# Substitutions in a helical minibinder against ClpS

The target was ClpS from an unclassified Picosynechococcus, an adapter protein that delivers substrates to the ATP-dependent Clp protease. The site was a mostly helical surface, with methionines and valines bordered by prolines and polar side chains.

Target sequence: MSTGVIEKRSAATVRKPAPRYRVLLHNDDFNPMEHVVQTLIQTVAGLTQPQAVSIMMEAHTNGLALVITCVQEHAEFYCETLKSHGLSSTIEPDD

Starting binder, 91 residues: GEEEEEAKIKKEMKFLMEMLMQFMQQYKEMKKEREEAIKKADDMTPEELEKEFKKGHKALKEIMKNIMALEKLLIEFVRKHKEALKKMMKQ

A model of the two together, with the target as the first chain:
């Protein structure tokens, strides 16, 4: 009766890499620059101080900077953590 | 108050200057690494040379971009806070 459904389903063949999201930092004039840098280092594992300074400067210059690209669950965590420290952050799908 | 604002400005200025010094130190270290790679070029295949020079070019471009951006930010910062900085830097 419904054997065709079984033939269409294979867990191994439908396993795909999880979609990735970009975590973005927006410029703001309220937070000290040192605070922005330290929050980035504390939030994103493996981010070095030079990298965090570069991200902060990019946001200052262009209004927006890429912090990291990662799976959605981590991107949501990073974004919420940055916001919890008073920074302006959003996420968007990585094309 | 005014004293708290001036202290905040001083702290930010110091932070930016320290970051500039760190980028300049990175540039110095990268320059030395590039010089050593050039000395060893005769021991490399063409593929290794291409990879090494692309890596060095990318690294140089990135650190120079950071130095220039930070210098621009420092110029803006000094201009914005000129009066507060004059008070703290009196002879």
């Amino acid at each position: 009766m419904s054997t065709g459904v079984i033939e269409k389903r294979s867990a191994a063949t439908v396993r795909k890499p999880a979609p990735r999201y970009r975590v973005l930092l927006h410029n703001d004039d309220f937070n000290p620059m040192e605070h922005v840098v330290q929050t980035l280092i504390q939030t994103v594992a493996g981010l070095t101080q030079p990298q965090a300074v570069s991200i902060m400067m990019e946001a200052h210059t262009n209004g927006l900077a890429l912090v990291i690209t990662c799976v959605q669950e981590h991107a949501e965590f990073y974004c919420e953590t940055l916001k919890s420290h008073g920074l302006s952050s959003t996420i968007e799908p990585d094309d | 108050g005014e004293e708290e604002e001036e202290a905040k400005i001083k702290k930010e200025m110091k932070f930016l200057m320290e970051m500039l010094m760190q980028f300049m130190q990175q540039y110095k270290e990268m320059k030395k690494e590039r010089e050593e790679a050039i000395k060893k070029a005769d021991d490399m295949t063409p593929e290794e040379l291409e990879k090494e020079f692309k890596k060095g070019h990318k690294a140089l471009k990135e650190i120079m971009k950071n130095i220039m951006a930070l210098e621009k930010l420092l110029i803006e910062f000094v201009r914005k806070h000129k009066e507060a900085l004059k008070k703290m830097m009196k002879q």

All structures and binding effects described here were predicted by computation, not measured.

The binder's first helix initially ran from target Pro32, Met33 and Glu34 toward Gln49, Pro50 and Val53, while its second helix faced target Ser54, Met56, Met57 and His60. Each design was made from the best so far, called the parent, and all substitutions were in the binder.

## Leu16Tyr, Ala69Leu and Glu76Asn

Leu16, on the first helix, rested against target Met33. On the second, Ala69 touched target Met57 and Glu76 hydrogen-bonded to target His60. Computed binding went down sharply. No reliable complex emerged, perhaps because the larger side chains crowded the methionines or because the shorter asparagine could not reach the histidine.

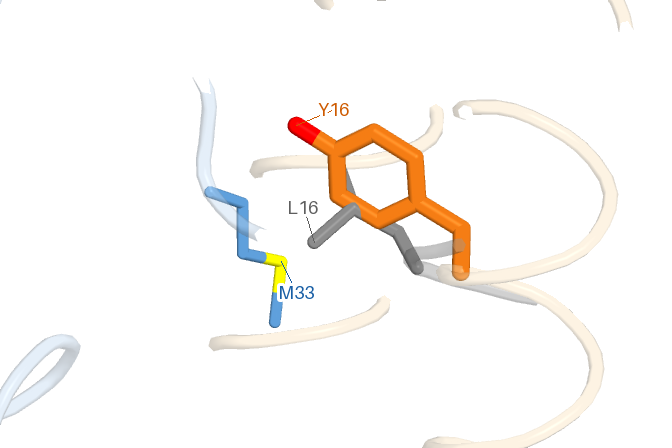
Leu16Tyr beside target Met33, with the old side chain gray, the new one orange and the target blue. Here and below, any dashes link polar atoms that lie close in one sampled model; the text follows the consensus of the predictions, so the two can differ.

## Phe23Leu and Glu83Asp

Phe23, on the first helix, lay across target Pro50, Val53 and Met57, whereas Glu83, on the second, had no lasting contact. Predicted affinity decreased. Leu23 only grazed target Pro50 and Asp83 stayed off the interface, so losing the broad aromatic ring was the likelier cause.

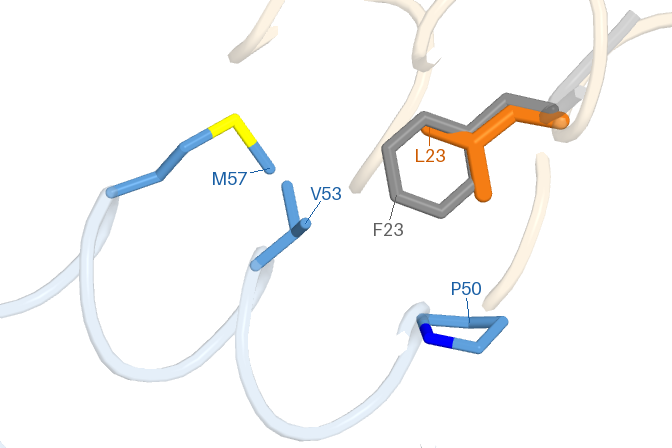
Phe23Leu with target Pro50, Val53 and Met57.

## Phe15Met, Asn66Asp and Leu70Trp

Phe15, on the first helix, covered target Met33, Glu34 and Val37. On the second, Asn66 hydrogen-bonded to target Ser54 and Leu70 leaned on target Met57. These substitutions were predicted to weaken binding greatly, and the binder's placement became uncertain. The lost ring, added charge and bulky tryptophan could each have contributed.

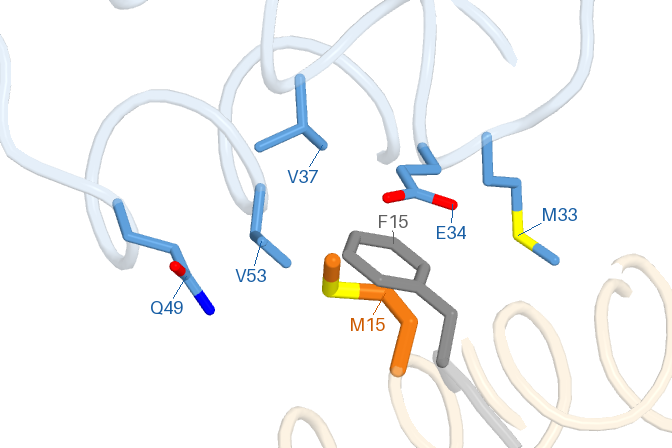
Phe15Met with target Met33, Glu34, Val37, Gln49 and Val53.

## Lys11Tyr, Asn66Ser and Leu70Thr

Lys11, on the first helix, formed a salt bridge with target Glu34, while Asn66 and Leu70 met target Ser54 and Met57. Predicted affinity decreased steeply, with no dependable model of the complex. Tyrosine lacks the charge for that bridge and threonine offers less hydrophobic surface than leucine, either of which may have mattered.

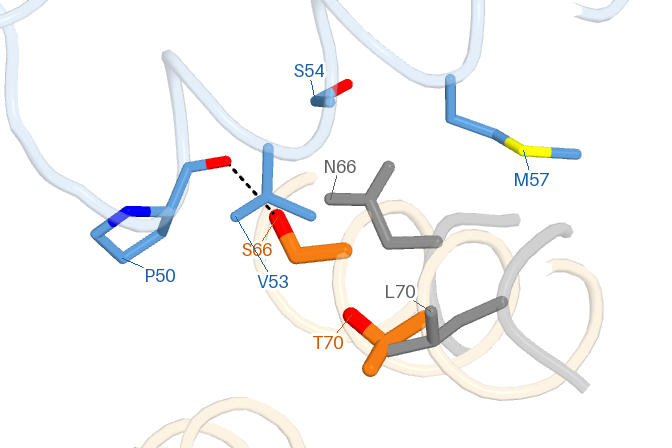
Asn66Ser and Leu70Thr with target Pro50, Val53, Ser54 and Met57.

## Gln22Phe, Phe23Ile and Asn66His

Gln22, on the first helix, hydrogen-bonded to target Gln49, Phe23 spanned target Pro50, Val53 and Met57, and Asn66 bonded to target Ser54. Computed binding went far down, and the new contacts could not be trusted. As with Phe23Leu, an aliphatic side chain may have replaced the ring poorly, although both polar contacts were altered too.

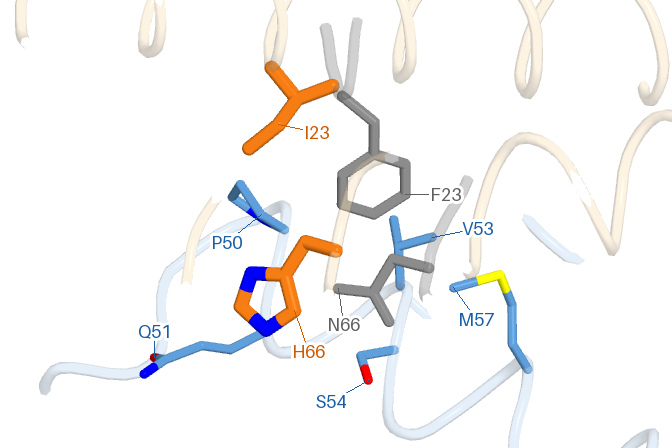
Asn66His and Phe23Ile with target Pro50, Gln51, Val53, Ser54 and Met57.

## Lys11Glu, Glu12Leu and Met19Gly

Along the first helix, Lys11 paired with target Glu34, and Met19 lay on target Gln49 and Val53. Glu12 touched target Pro32 and Met33 and hydrogen-bonded to the backbone of Met33 and Glu34. The result was a large decrease in predicted affinity, without a well-defined complex. Charge reversal, lost backbone bonds and a helix-destabilizing glycine were all plausible causes.

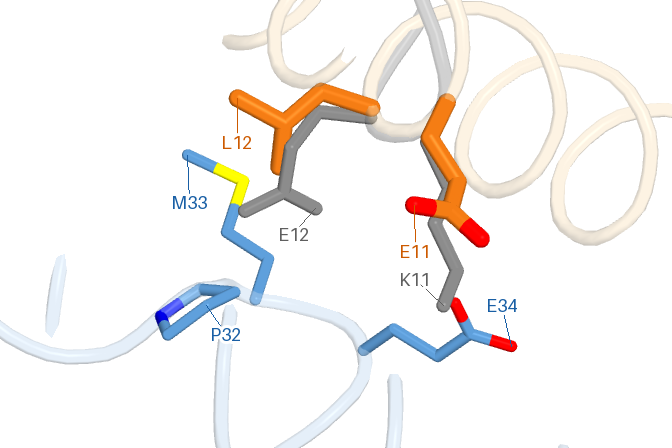
Glu12Leu and Lys11Glu, overlaid on the parent's pose, with target Pro32, Met33 and Glu34.

## Gln26Ile and Asn66Phe

Gln26, on the first helix, sat against target Pro50, and Asn66 bonded to target Ser54. Making both hydrophobic was predicted to weaken binding severely. The binder found no convincing position, possibly because a phenyl ring fitted badly where a small amide had been, though the isoleucine could share the blame.

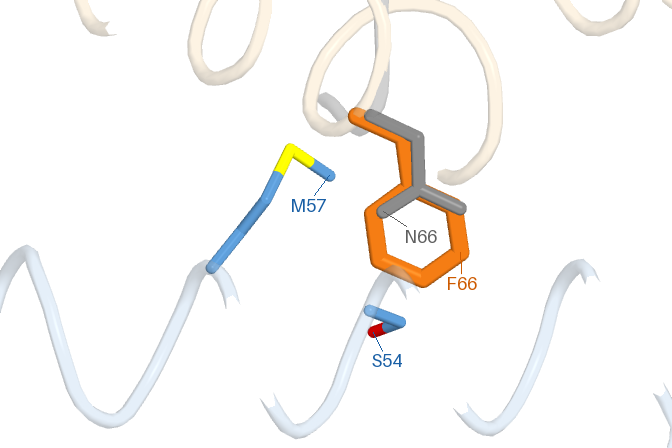
Asn66Phe with target Ser54 and Met57.

## Lys11Glu and Ala69Val

Lys11 supplied the salt bridge to target Glu34, and Ala69 lay against target Met57. Computed binding went down. The docking was too uncertain to show why, but repulsion between the glutamates was a reasonable guess, as was valine's poorer fit in a helix.

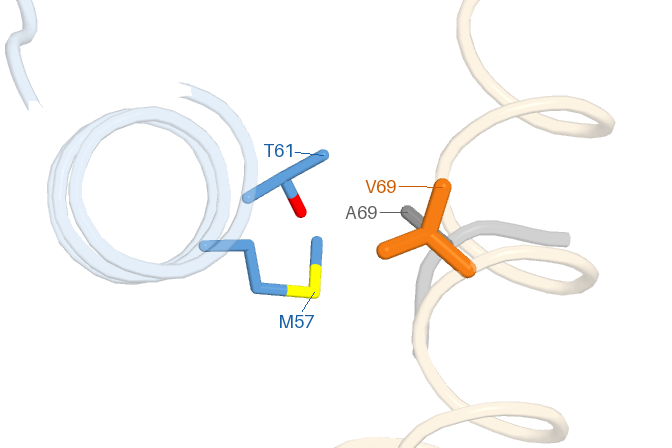
Ala69Val with target Met57 and Thr61.

## Glu5Arg, Lys8His and Leu73Phe

Glu5 and Lys8, early in the first helix, made no persistent contact. Leu73, on the second, nestled against target Met33, Met56 and His60. Predicted affinity increased greatly, and this design became the parent.

Phe73 contacted target Met33, Met57 and His60, His8 brushed target Pro32, and Arg5 remained free. Binder Asn66 gained contact with target Pro50. Meanwhile, Glu12 lost its bond to the target Glu34 backbone, Gln22 its bond to target Gln49, and Phe23 its contact with target Met57. Aromatic rings pair well with methionine and histidine, making Phe73 a plausible contributor, but its effect was not separated from the other two.

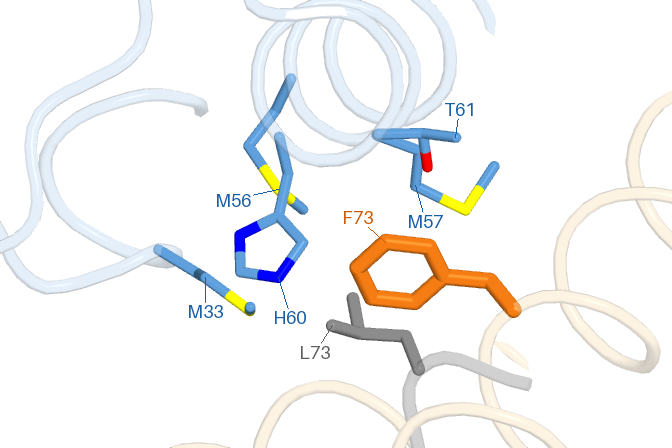
Leu73Phe with target Met33, Met56, Met57, His60 and Thr61.

## Glu12Phe and Ala69Val

In the new parent, Glu12 touched target Pro32 and Met33 and still bonded to the Met33 backbone, while Ala69 just reached target Met57. Computed binding went down steeply, leaving no credible pose. Phenylalanine's inability to make that hydrogen bond may explain this, although Ala69Val had now appeared in two unfavorable designs.

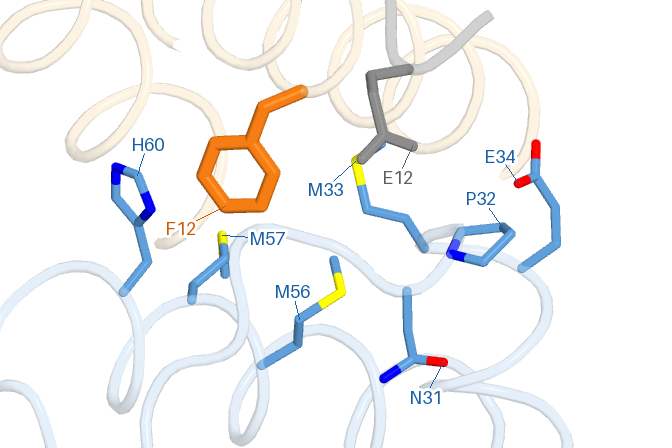
Glu12Phe with surrounding target residues, including Pro32, Met33, Glu34 and His60.

## Glu12Asn, Met19Gln and Gln22Glu

Glu12 held the target Met33 backbone, Met19 rested on target Gln49 and Val53, and Gln22 skimmed target Gln49. Predicted affinity was essentially unchanged, so the parent stayed.

Asn12 kept the backbone bond, Gln19 hydrogen-bonded to target Gln49 while still touching Val53, and Glu22 had no stable partner. Binder His8 gained a bond to the target Asp29 backbone, and Lys11 settled against target Pro32. These gains may have been minor, or offset by losing methionine's hydrophobic surface.

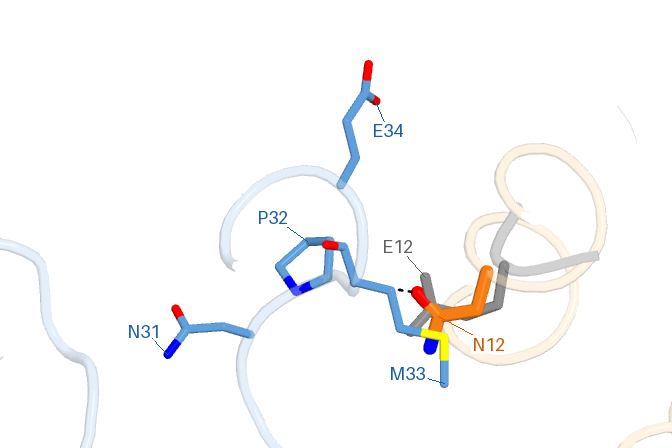
Glu12Asn with target Asn31, Pro32, Met33 and Glu34.

## Glu12Asn and Gln26Met

Glu12 again started against target Pro32 and Met33, while Gln26 made only glancing contact with target Gln49 and Pro50. The pair was predicted to strengthen binding, and both substitutions were carried forward.

Met26 packed against target Pro50, and Asn12 touched target Met33 and bonded to its backbone. The contacts from His8 to target Asp29 and from Lys11 to target Pro32 reappeared, suggesting that the shorter asparagine let the helix approach this loop. Methionine probably suited the nonpolar proline ring better than glutamine did, but neither substitution was tested alone.

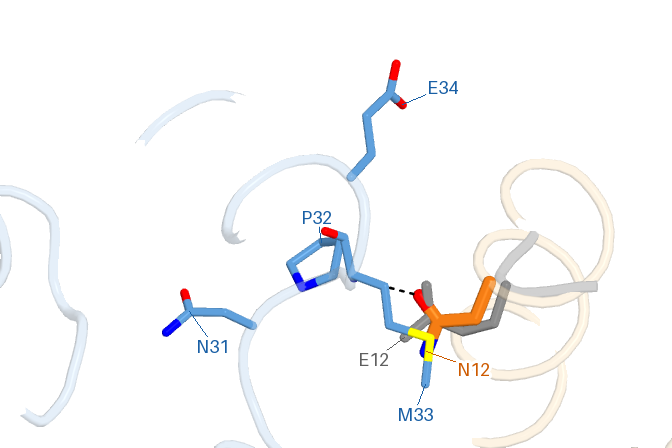
Glu12Asn beside target Asn31, Pro32, Met33 and Glu34.

## Lys54Ala, Ala69Lys and Glu71Lys

On the second helix, Lys54 and Glu71 had no regular target partner, and Ala69 lightly touched target Met57. Computed binding held about level, and the substitutions were not kept. Lys69 hydrogen-bonded to target Ser54, and binder Ile63 gained contact with target Pro50. An exposed hydrogen bond competes with water, which may explain the lack of net benefit.

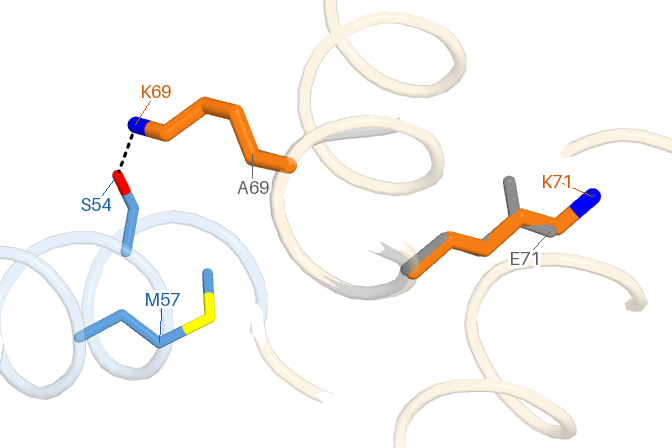
Ala69Lys and Glu71Lys with target Ser54 and Met57.

## Ile63Thr and Asn66Thr

Both second-helix residues faced target Pro50, Ile63 marginally and Asn66 more fully. There was little change in predicted affinity, and the parent was retained. Thr63 lost contact, while Thr66 stayed against the proline. Position 66 apparently tolerated another small polar side chain, so the earlier losses did not prove that asparagine was essential.

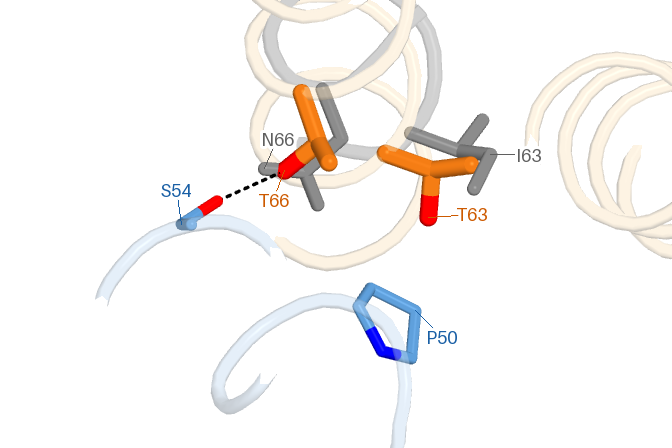
Asn66Thr and Ile63Thr with target Pro50 and Ser54.

## Gln22Glu and Glu62Asp

Gln22 lay at the edge of target Gln49, and Glu62, on the second helix, made no sustained contact. Computed binding stayed about the same, and neither substitution was adopted. Glu22 still only grazed target Gln49 and Asp62 remained unengaged, consistent with both positions being peripheral.

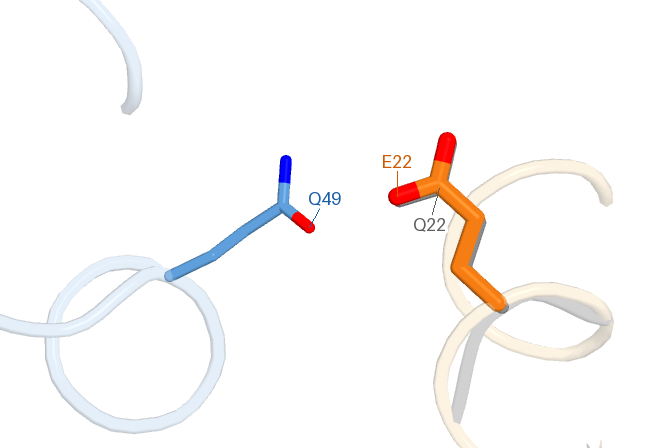
Gln22Glu with target Gln49.

## Phe15Arg, Phe23Glu and Phe73Glu

Phe15 covered target Met33, Glu34 and Val37, Phe23 covered target Pro50 and Val53, and Phe73 met target Met33, Met57 and His60. Predicted affinity decreased drastically, and no trustworthy complex remained. The charged replacements probably removed much of the hydrophobic packing and were costly to bury, though their individual effects were unresolved.

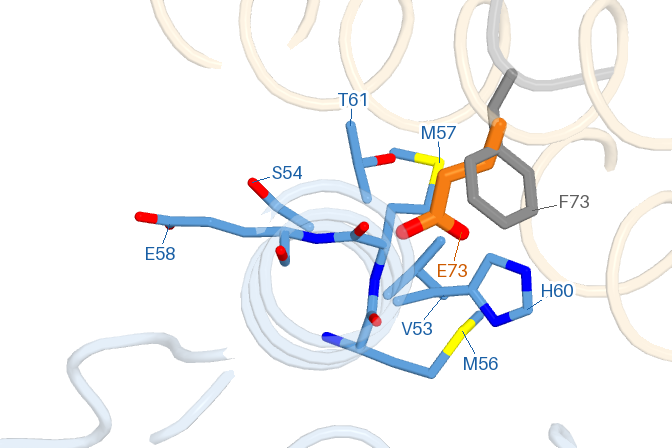
Phe73Glu, overlaid on the parent's pose, with target residues including Met56, Met57 and His60.

## The resulting binder

The best design carried Glu5Arg, Lys8His, Glu12Asn, Gln26Met and Leu73Phe. Its interface was confidently modelled, and its predicted affinity was far above that of the starting binder.

Final sequence: GEEEREAHIKKNMKFLMEMLMQFMQMYKEMKKEREEAIKKADDMTPEELEKEFKKGHKALKEIMKNIMALEKFLIEFVRKHKEALKKMMKQ

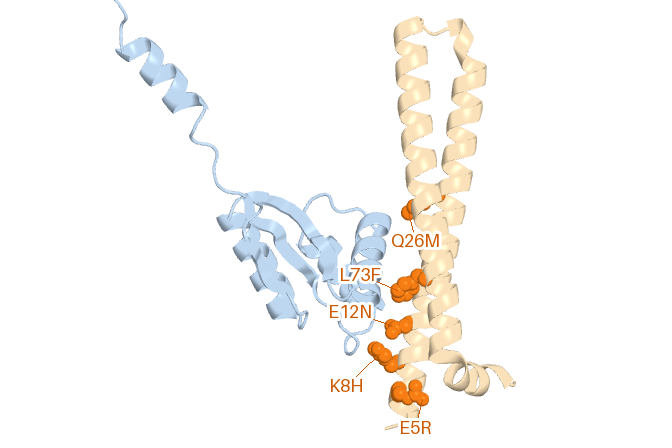
The whole final complex, with the target pale blue, the binder pale orange and side chains that differ from the start as orange spheres.

## What ClpS wants from a binder

The predictions favored an aromatic and hydrophobic center. Binder Phe15, Leu16, Phe73 and Phe77 gathered around target Met33, with Phe73 also reaching target His60 and joining Leu70 on target Met57. Binder Met19, Phe23 and Met26 covered the target patch formed by Gln49, Pro50 and Val53.

At the rim, they favored polar side chains able to bond to the target backbone, with Asn12 reaching target Met33 and His8 reaching target Asp29. Binder Lys11 lay against target Pro32, and a compact asparagine or threonine at position 66 suited target Pro50.

Because substitutions always came in groups, the cautions are inferences. The predictions argued against replacing the central phenylalanines with aliphatic or charged residues, and against a hydrophobic side chain at binder position 12, an acid at 11 or a bulky ring at 66. Extra peripheral hydrogen bonds did not reliably increase predicted affinity.